# Editing a nanobody against a Cellulophaga GNAT family acetyltransferase

The target is a GNAT family acetyltransferase from Cellulophaga: MIEIKEITAEETYPLRHEVMYPNHPFEYIKLPKDQEGKHFAVVNNAKNVTVVSLFFENDNAQFRKLATLESEQGKGYASKLLDFIIAYAKTKNAKKLWCNARVNKTNYYKKFGLKETHKTYTEAGIDFIILEMDLI

The starting nanobody, numbered sequentially rather than by antibody convention: QVQLVESGGGLVQPGGSLRLSCAASGFTVGDSMMTWVRQAPGKGPEWIAVIWGDGSLFRTDSTKGRFTISRDNAKNTLYLQMTSLKPEDTALYYCAKYEPGGGGPDYRGPGTQVTVSS

Backbone model:
């Protein structure tokens, strides 16, 4: 049984760590504004299998730490959660949704209407680009 | 043309029950991401529940399991079953359809008023 739930920031931490930064200290996956964010999960058989965190600032929304458990990838769970948070941000009257995307994942996000910006950077040997979409 | 029309609201005493309906036309409810949203005067919109085309659900914790979203695909109709109603549930309730991928317009109905008062 698949369900989407609002969860706490702390409930995202296992997937953030396991999926995105398994070889970093656990503190590396925490975000400064986690207690101000909205956090959601796709739940399958009482287990969080995909997580995402959504932050609002200055009339814009940012999503971060979209992570799907490796054994559950390719099932459309991340796409379901992206559709959810896009619609949620529109309902909250955000003007723009943006994210920091790994360069090798940009084509996935473009399917949802996110577009490349000129802002790129490298962190921990990984190349990132900022993607954004207008919500209004 | 997409249309959504809500019904079933009204005045009800605390502890009562209501079932809201959202009749849809111009698209298939069973293929869509459908939501119930409430808006009380002076407050921002609150997502109550979501049902996806595959039957997956989201339910807000603020209603503590008192509200259930459902649909009847043969009637192309979305429902919200509300029980144990409280004064804080007083709001305009509307259904909405969101386009997959976020690129298209939202559609919502005009809403149906629910007033919970002694």

All structures and effects of edits described here are computed predictions, not measurements.

## 1. F58L+Y98K

The binder's Phe58, in CDR2, rests on target Ile4, Lys5 and Phe84; its Tyr98, in CDR3, touches target Ala87 and hydrogen-bonds to Thr91. F58L+Y98K severely compromises predicted affinity. No reliable pose emerges, so contacts cannot explain the loss, and the starting design remains the parent.

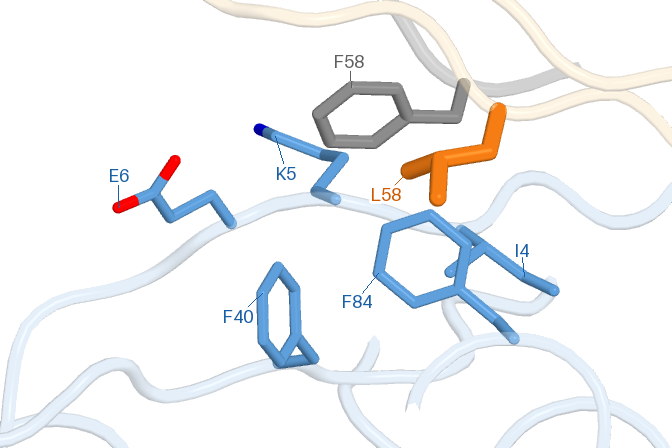
F58L beside target Ile4, Lys5 and Phe84, with the old side chain gray, the new orange and target residues blue. These views use one predicted model apiece and draw its polar contacts as dashes; a bond that most other predictions lack is treated as absent in the text.

## 2. V50L+Y98L

Binder Val50, in CDR2, grazes target Phe84, while Tyr98 meets target Ala87 and Thr91. The predicted consequence of two leucines here is a large loss in binding. The variant cannot be placed confidently; extra bulk at 50 may contribute, but neither edit is isolated.

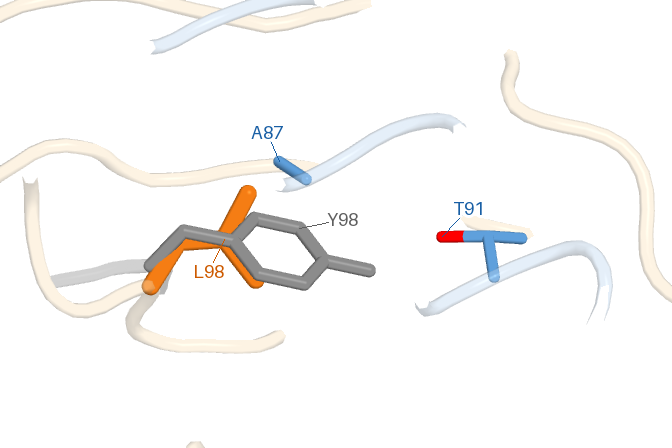
Y98L beside target Ala87 and Thr91.

## 3. L57I+G101R

Both binder residues hydrogen-bond through their backbones, CDR2's Leu57 to the main chain of target Ile4 and CDR3's Gly101 to target Asp83. With L57I+G101R applied, binding is expected to go up, and this becomes the parent.

Ile57 keeps its bond, while Arg101 lies against target Phe112 and forms a salt bridge with Asp83. Nearby, binder Pro100 settles onto target Asp83 and Ile86, and the backbone of binder Glu99 bonds to target Lys90. Arginine plausibly anchors the loop, its long, positive side chain suiting an acid beside an aromatic ring, though Ile57 may also help.

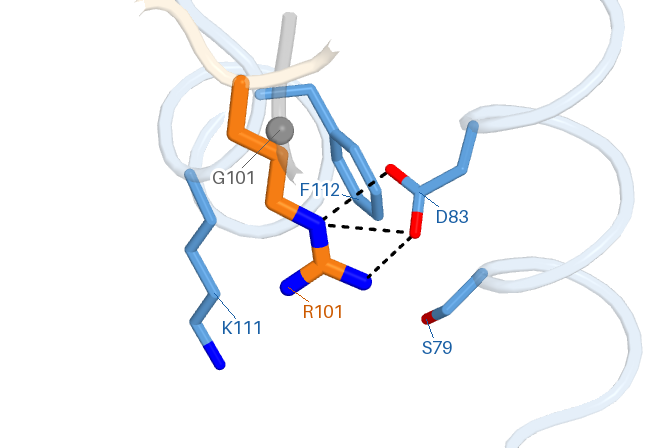
G101R with target Asp83 and Phe112.

## 4. P100V+R101L

Binder Pro100 sits on target Asp83 and Ile86, and Arg101 spans target Asp83 and Phe112. Changing them to valine and leucine gives a looser predicted hold. Val100 retains only target Asp83, Leu101 merely brushes target Lys111 and Phe112, and binder Glu99 loses its bond. The missing charge and a floppier loop could both contribute.

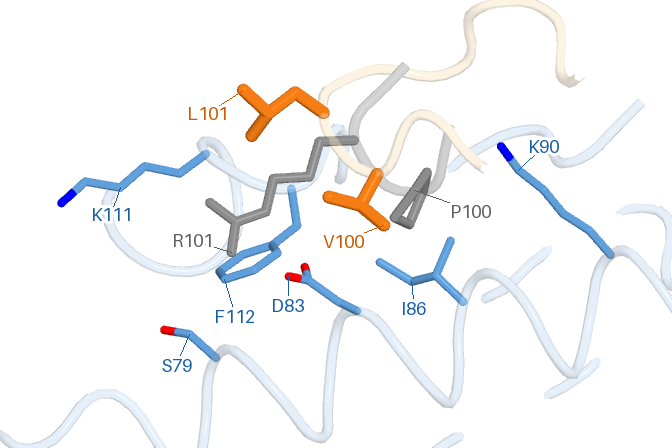
P100V+R101L among target Asp83, Ile86 and Phe112.

## 5. F58G+Y98E+P105R

Binder Phe58 covers target Ile4, Lys5, Phe40 and Phe84, Tyr98 meets target Ala87 and Thr91, and CDR3's Pro105 has no lasting partner. Once these edits are introduced, the modelled interaction strengthens, and all three are carried forward.

Gly58 only skims the target, Glu98 keeps target Ala87 without the Thr91 bond, and Arg105 stays unengaged. In the binder's framework, Val37 gains target Thr91, while Trp47 loses its bond there and its contact with target Ala87. Binder Ser56 also stops bonding to target Lys80. With so much given up, the contacts do not explain the gain.

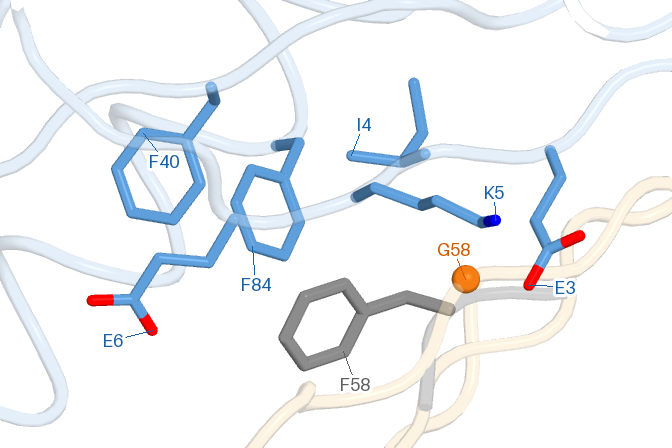
F58G near target Glu3, Ile4, Lys5, Phe40 and Phe84.

## 6. M33F+G58F

Binder Met33, in CDR1, lies on the target helix at Asp83 and Phe84, and Gly58 skims target Glu3 and Ile4. M33F+G58F compromises predicted affinity. Yet Phe33 adds target Ala87, and Phe58 recovers target Ile4, Lys5 and Phe84. Binder Ser56 leaves target Ile2 and bonds to Lys80, so the rings may be shifting how the binder sits.

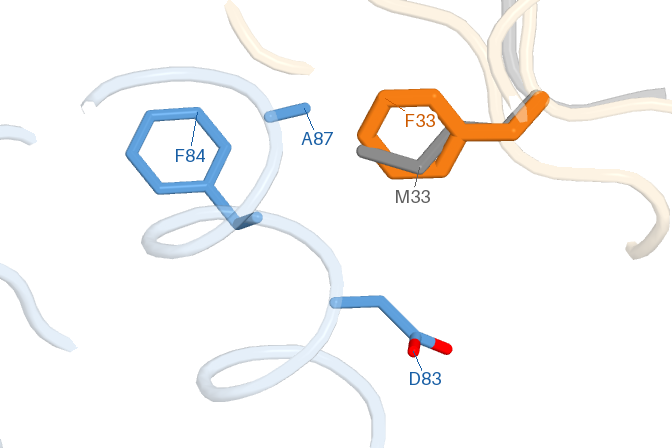
M33F against target Asp83, Phe84 and Ala87.

## 7. M33F+W52M+G58F

The same pair now comes with an edit at CDR2's Trp52, which contacts target Ile4, Lys80 and Phe84. For complex formation, the computed result is a loss. Met52 reaches only Lys80, and binder Val50 comes off target Phe84. A flexible chain may cover this patch less well than a ring, but the other two edits were already unfavorable together.

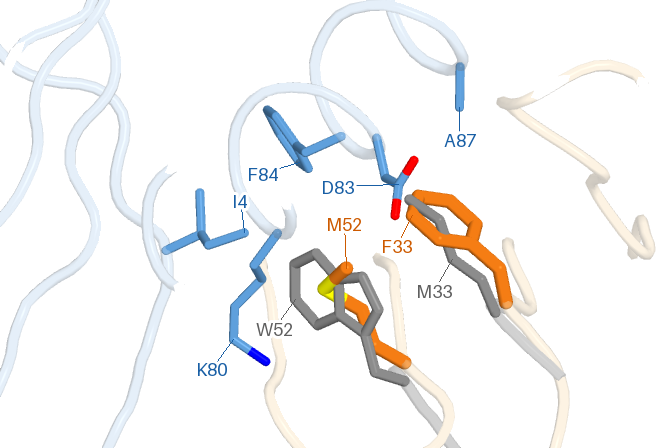
M33F+W52M with target Ile4, Lys80, Asp83 and Phe84.

## 8. I57V+R101F

Binder Ile57 touches target Glu3 and bonds to Ile4, while Arg101 pairs with target Asp83. If both edits are made, predicted binding falls sharply. Val57 contacts target Met1, Phe101 lies on target Lys111 and Phe112, and binder Pro100 lifts off the helix. Packing at 101 apparently cannot replace the salt bridge, although Val57 may share the blame.

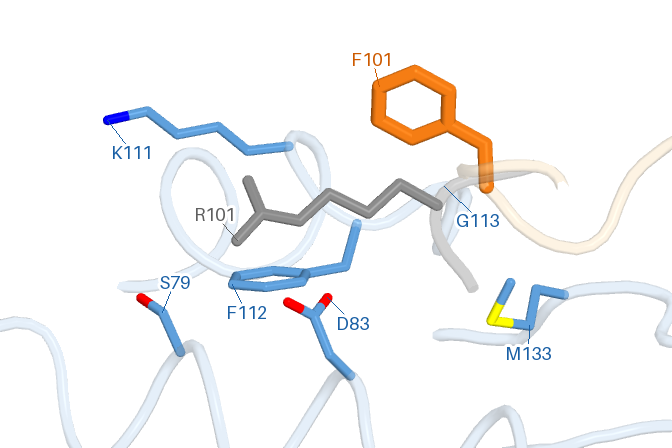
R101F near target Asp83, Lys111 and Phe112.

## 9. D54M+E98Y

CDR2's Asp54 forms a salt bridge with target Lys80, and binder Glu98 touches target Ala87. The modelled effect of D54M+E98Y is a looser grip. Tyr98 regains its bond to target Thr91 and reaches Lys90, but Met54 finds no partner and binder Trp52 leaves target Phe84. Losing the charge pair probably outweighs anything tyrosine adds.

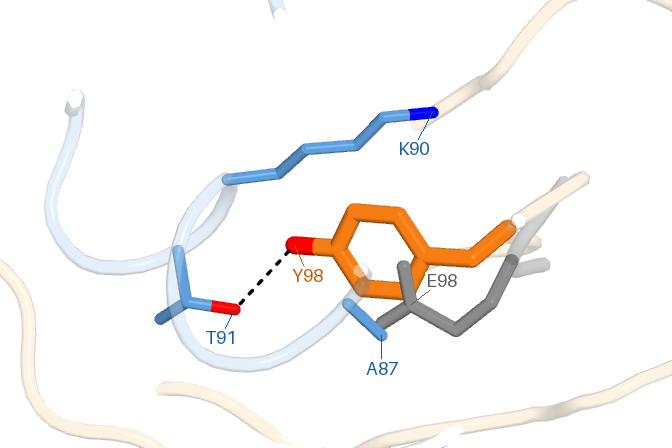
E98Y beside target Ala87, Lys90 and Thr91.

## 10. G55I+R59H+R101P

In CDR2, Gly55 has no stable contact and Arg59 pairs with target Glu3; in CDR3, Arg101 pairs with target Asp83. With all three replaced, the predicted interaction weakens greatly. No dependable pose remains, perhaps because two salt-bridging arginines disappear together.

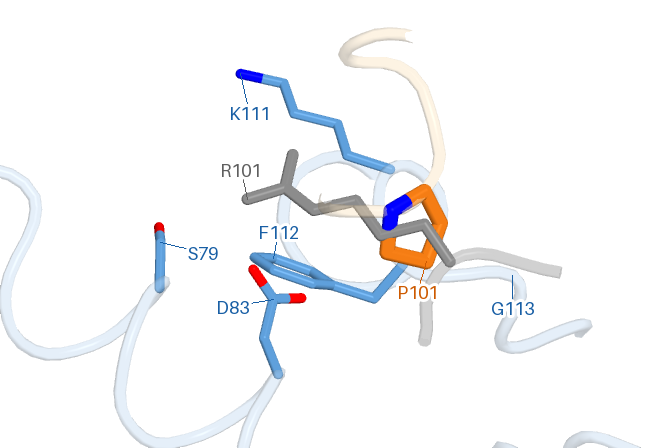
R101P with target Asp83 and Phe112.

## 11. D54E+G55A

Binder Asp54 engages target Lys80, next to the binder's unengaged Gly55. D54E+G55A badly compromises computed affinity. Glu54 keeps the charge but loses the bridge, Ala55 grazes target Met1 and Ile2, and binder Trp52 slips off target Phe84. This loop may need aspartate's shorter reach, glycine's backbone freedom, or both.

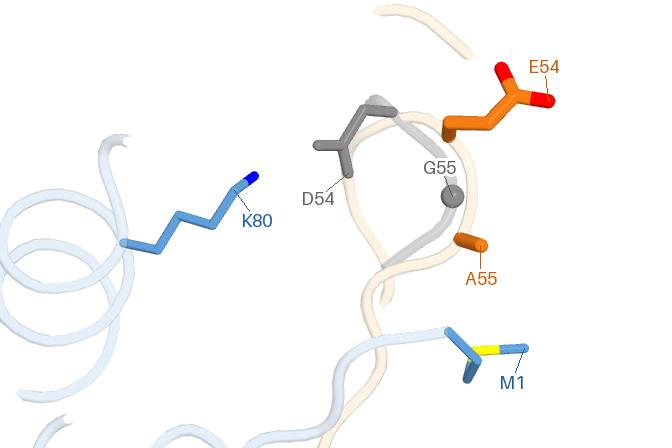
D54E+G55A near target Met1 and Lys80.

## 12. P100N+R101E+D106N

In CDR3, Pro100 rests on target Asp83 and Ile86, while Arg101 and Asp106 bridge to target Asp83 and Lys90, respectively. The expected consequence of these edits is a large loss of binding.

Asn100 disengages, and Glu101 only brushes target residues 111–113, plausibly repelled by target Asp83. Asn106 still touches target Lys90, which now pairs with binder Glu98. The backbone bonds from binder Ile57 and Glu99 both vanish, so the disturbance extends beyond CDR3.

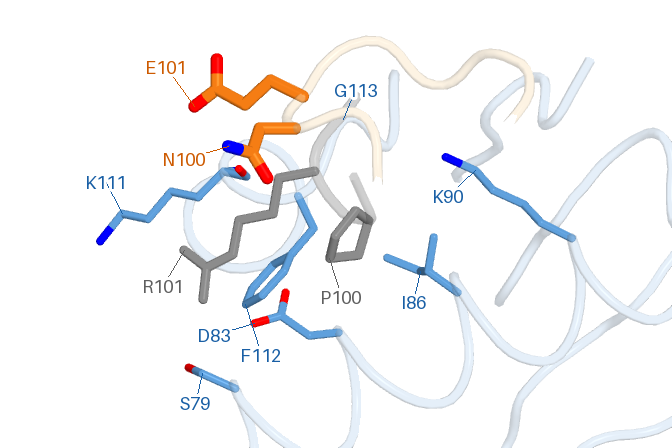
P100N+R101E among target Asp83, Ile86, Lys111 and Phe112.

## 13. W52E+G58M

Binder Trp52 covers target Ile4, Lys80 and Phe84, and Gly58 lightly meets target Glu3 and Ile4. Apply W52E+G58M, and binding is predicted to drop steeply. There is no trustworthy pose to inspect, though a carboxylate would seem ill suited to the largely nonpolar patch beneath 52.

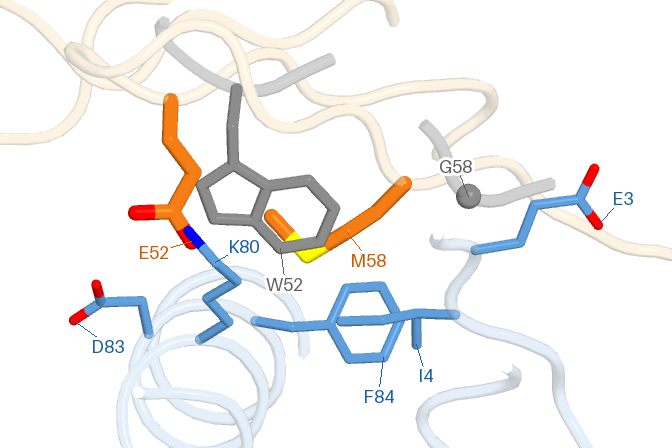
W52E+G58M with target Glu3, Ile4, Lys80 and Phe84.

## 14. D54Q+S56I+G58A

Binder Asp54 and Ser56 both contact target Lys80, Ser56 also touches target Ile2, and Gly58 skims the same target strand. The change leaves a much looser predicted hold. The complex is too uncertain to read, but removing a salt bridge while enlarging two small residues could unseat CDR2.

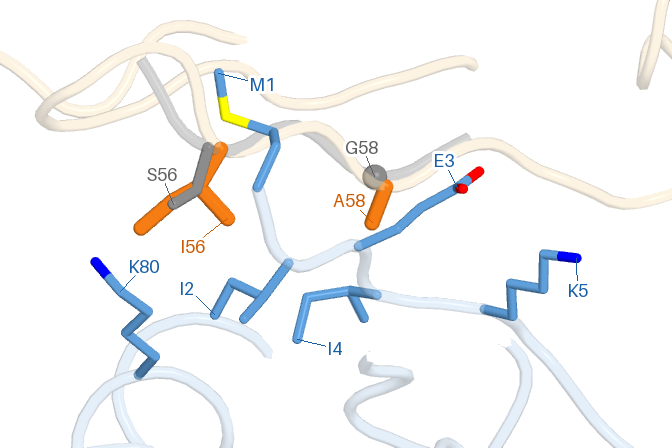
S56I+G58A, superposed on the parent's pose, near target Ile2, Ile4 and Lys80.

## 15. M33R+R59Y

Binder Met33 leans on target Asp83 and Phe84, and Arg59 bridges to target Glu3. Once M33R+R59Y is in, the computed interaction weakens drastically. No clear binding mode survives; a charge forced against Phe84 and the lost bridge are both possible causes.

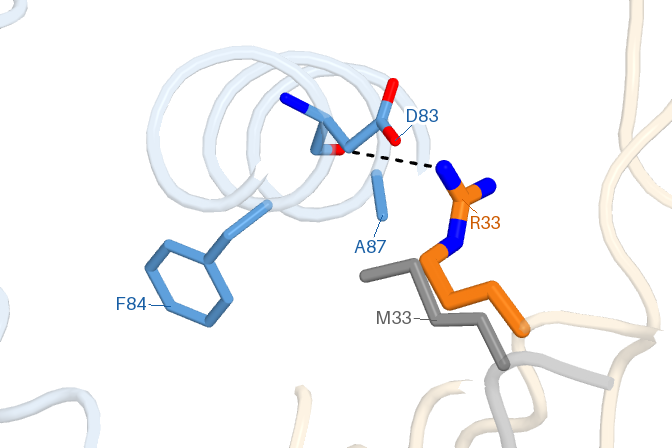
M33R beside target Asp83, Phe84 and Ala87.

## 16. V50R+G58R

Binder Val50 sits against target Phe84, with Gly58 just reaching target Glu3 and Ile4. V50R+G58R strongly compromises modelled affinity. The binder has no convincing placement, possibly because two long, charged side chains cannot fit where such small ones sat.

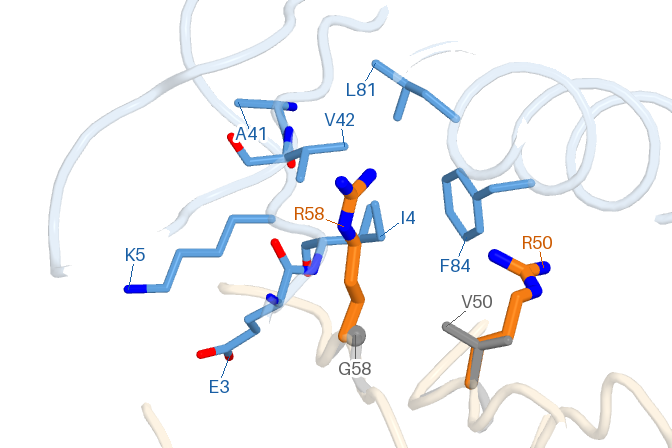
V50R+G58R, superposed on the parent's pose, near target Glu3, Ile4 and Phe84.

## 17. W52F+D106L

Binder Trp52 lies across target Ile4, Lys80 and Phe84, and Asp106 pairs with target Lys90. The predicted consequence of W52F+D106L is a large gain in binding, and both edits are kept.

Phe52 retains target Ile4 and Lys80, binder Ser56 recovers its hydrogen bond to that lysine, and Leu106 makes no persistent contact. A smaller ring may let CDR2 seat better, but neither edit is tested alone. The salt bridge from 106 is evidently dispensable in this setting.

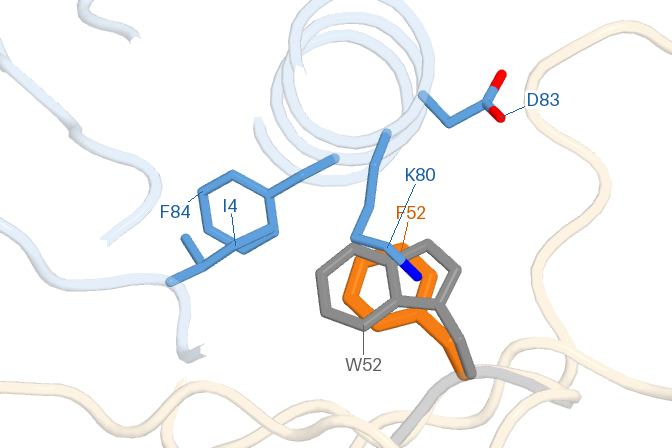
W52F with target Ile4, Lys80, Asp83 and Phe84.

## What the target wants

The best design, L57I+G101R+F58G+Y98E+P105R+W52F+D106L, has a confidently modelled interface and is predicted to bind far better than the start: QVQLVESGGGLVQPGGSLRLSCAASGFTVGDSMMTWVRQAPGKGPEWIAVIFGDGSIGRTDSTKGRFTISRDNAKNTLYLQMTSLKPEDTALYYCAKEEPRGGGRLYRGPGTQVTVSS

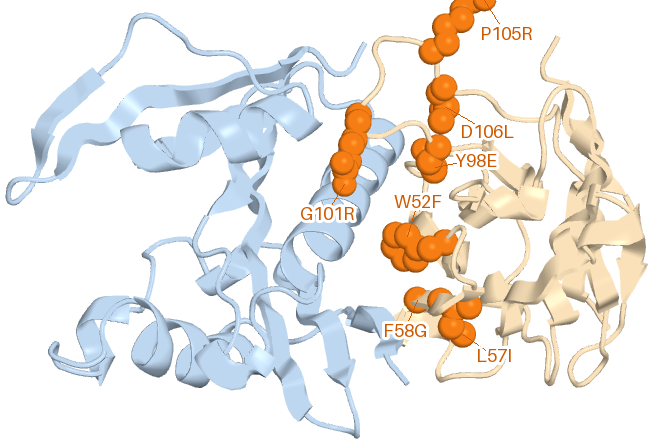
The final complex, target pale blue and binder pale orange, with side chains that differ from the start as orange spheres.

The predictions favor nonpolar cover for the target helix: binder Met33, Trp47 and Val50 around target Phe84, and binder Val37 and Pro45 on target Thr91. In CDR2 they favor a compact aromatic at 52, Ile57's backbone paired with target Ile4, and small residues at 55, 56 and 58. Three charge pairs complete the fit: binder Asp54 with target Lys80, Arg59 with target Glu3, and Arg101 with target Asp83. Beside the last, binder Pro100 rests on the helix, and CDR3 backbone groups hold target Lys90.

They disfavor replacing Asp54 or Arg101, putting charge at binder positions 33, 50 or 52, and adding bulk merely to gain contacts. Because the edits always come in combinations, each single-position preference remains an inference.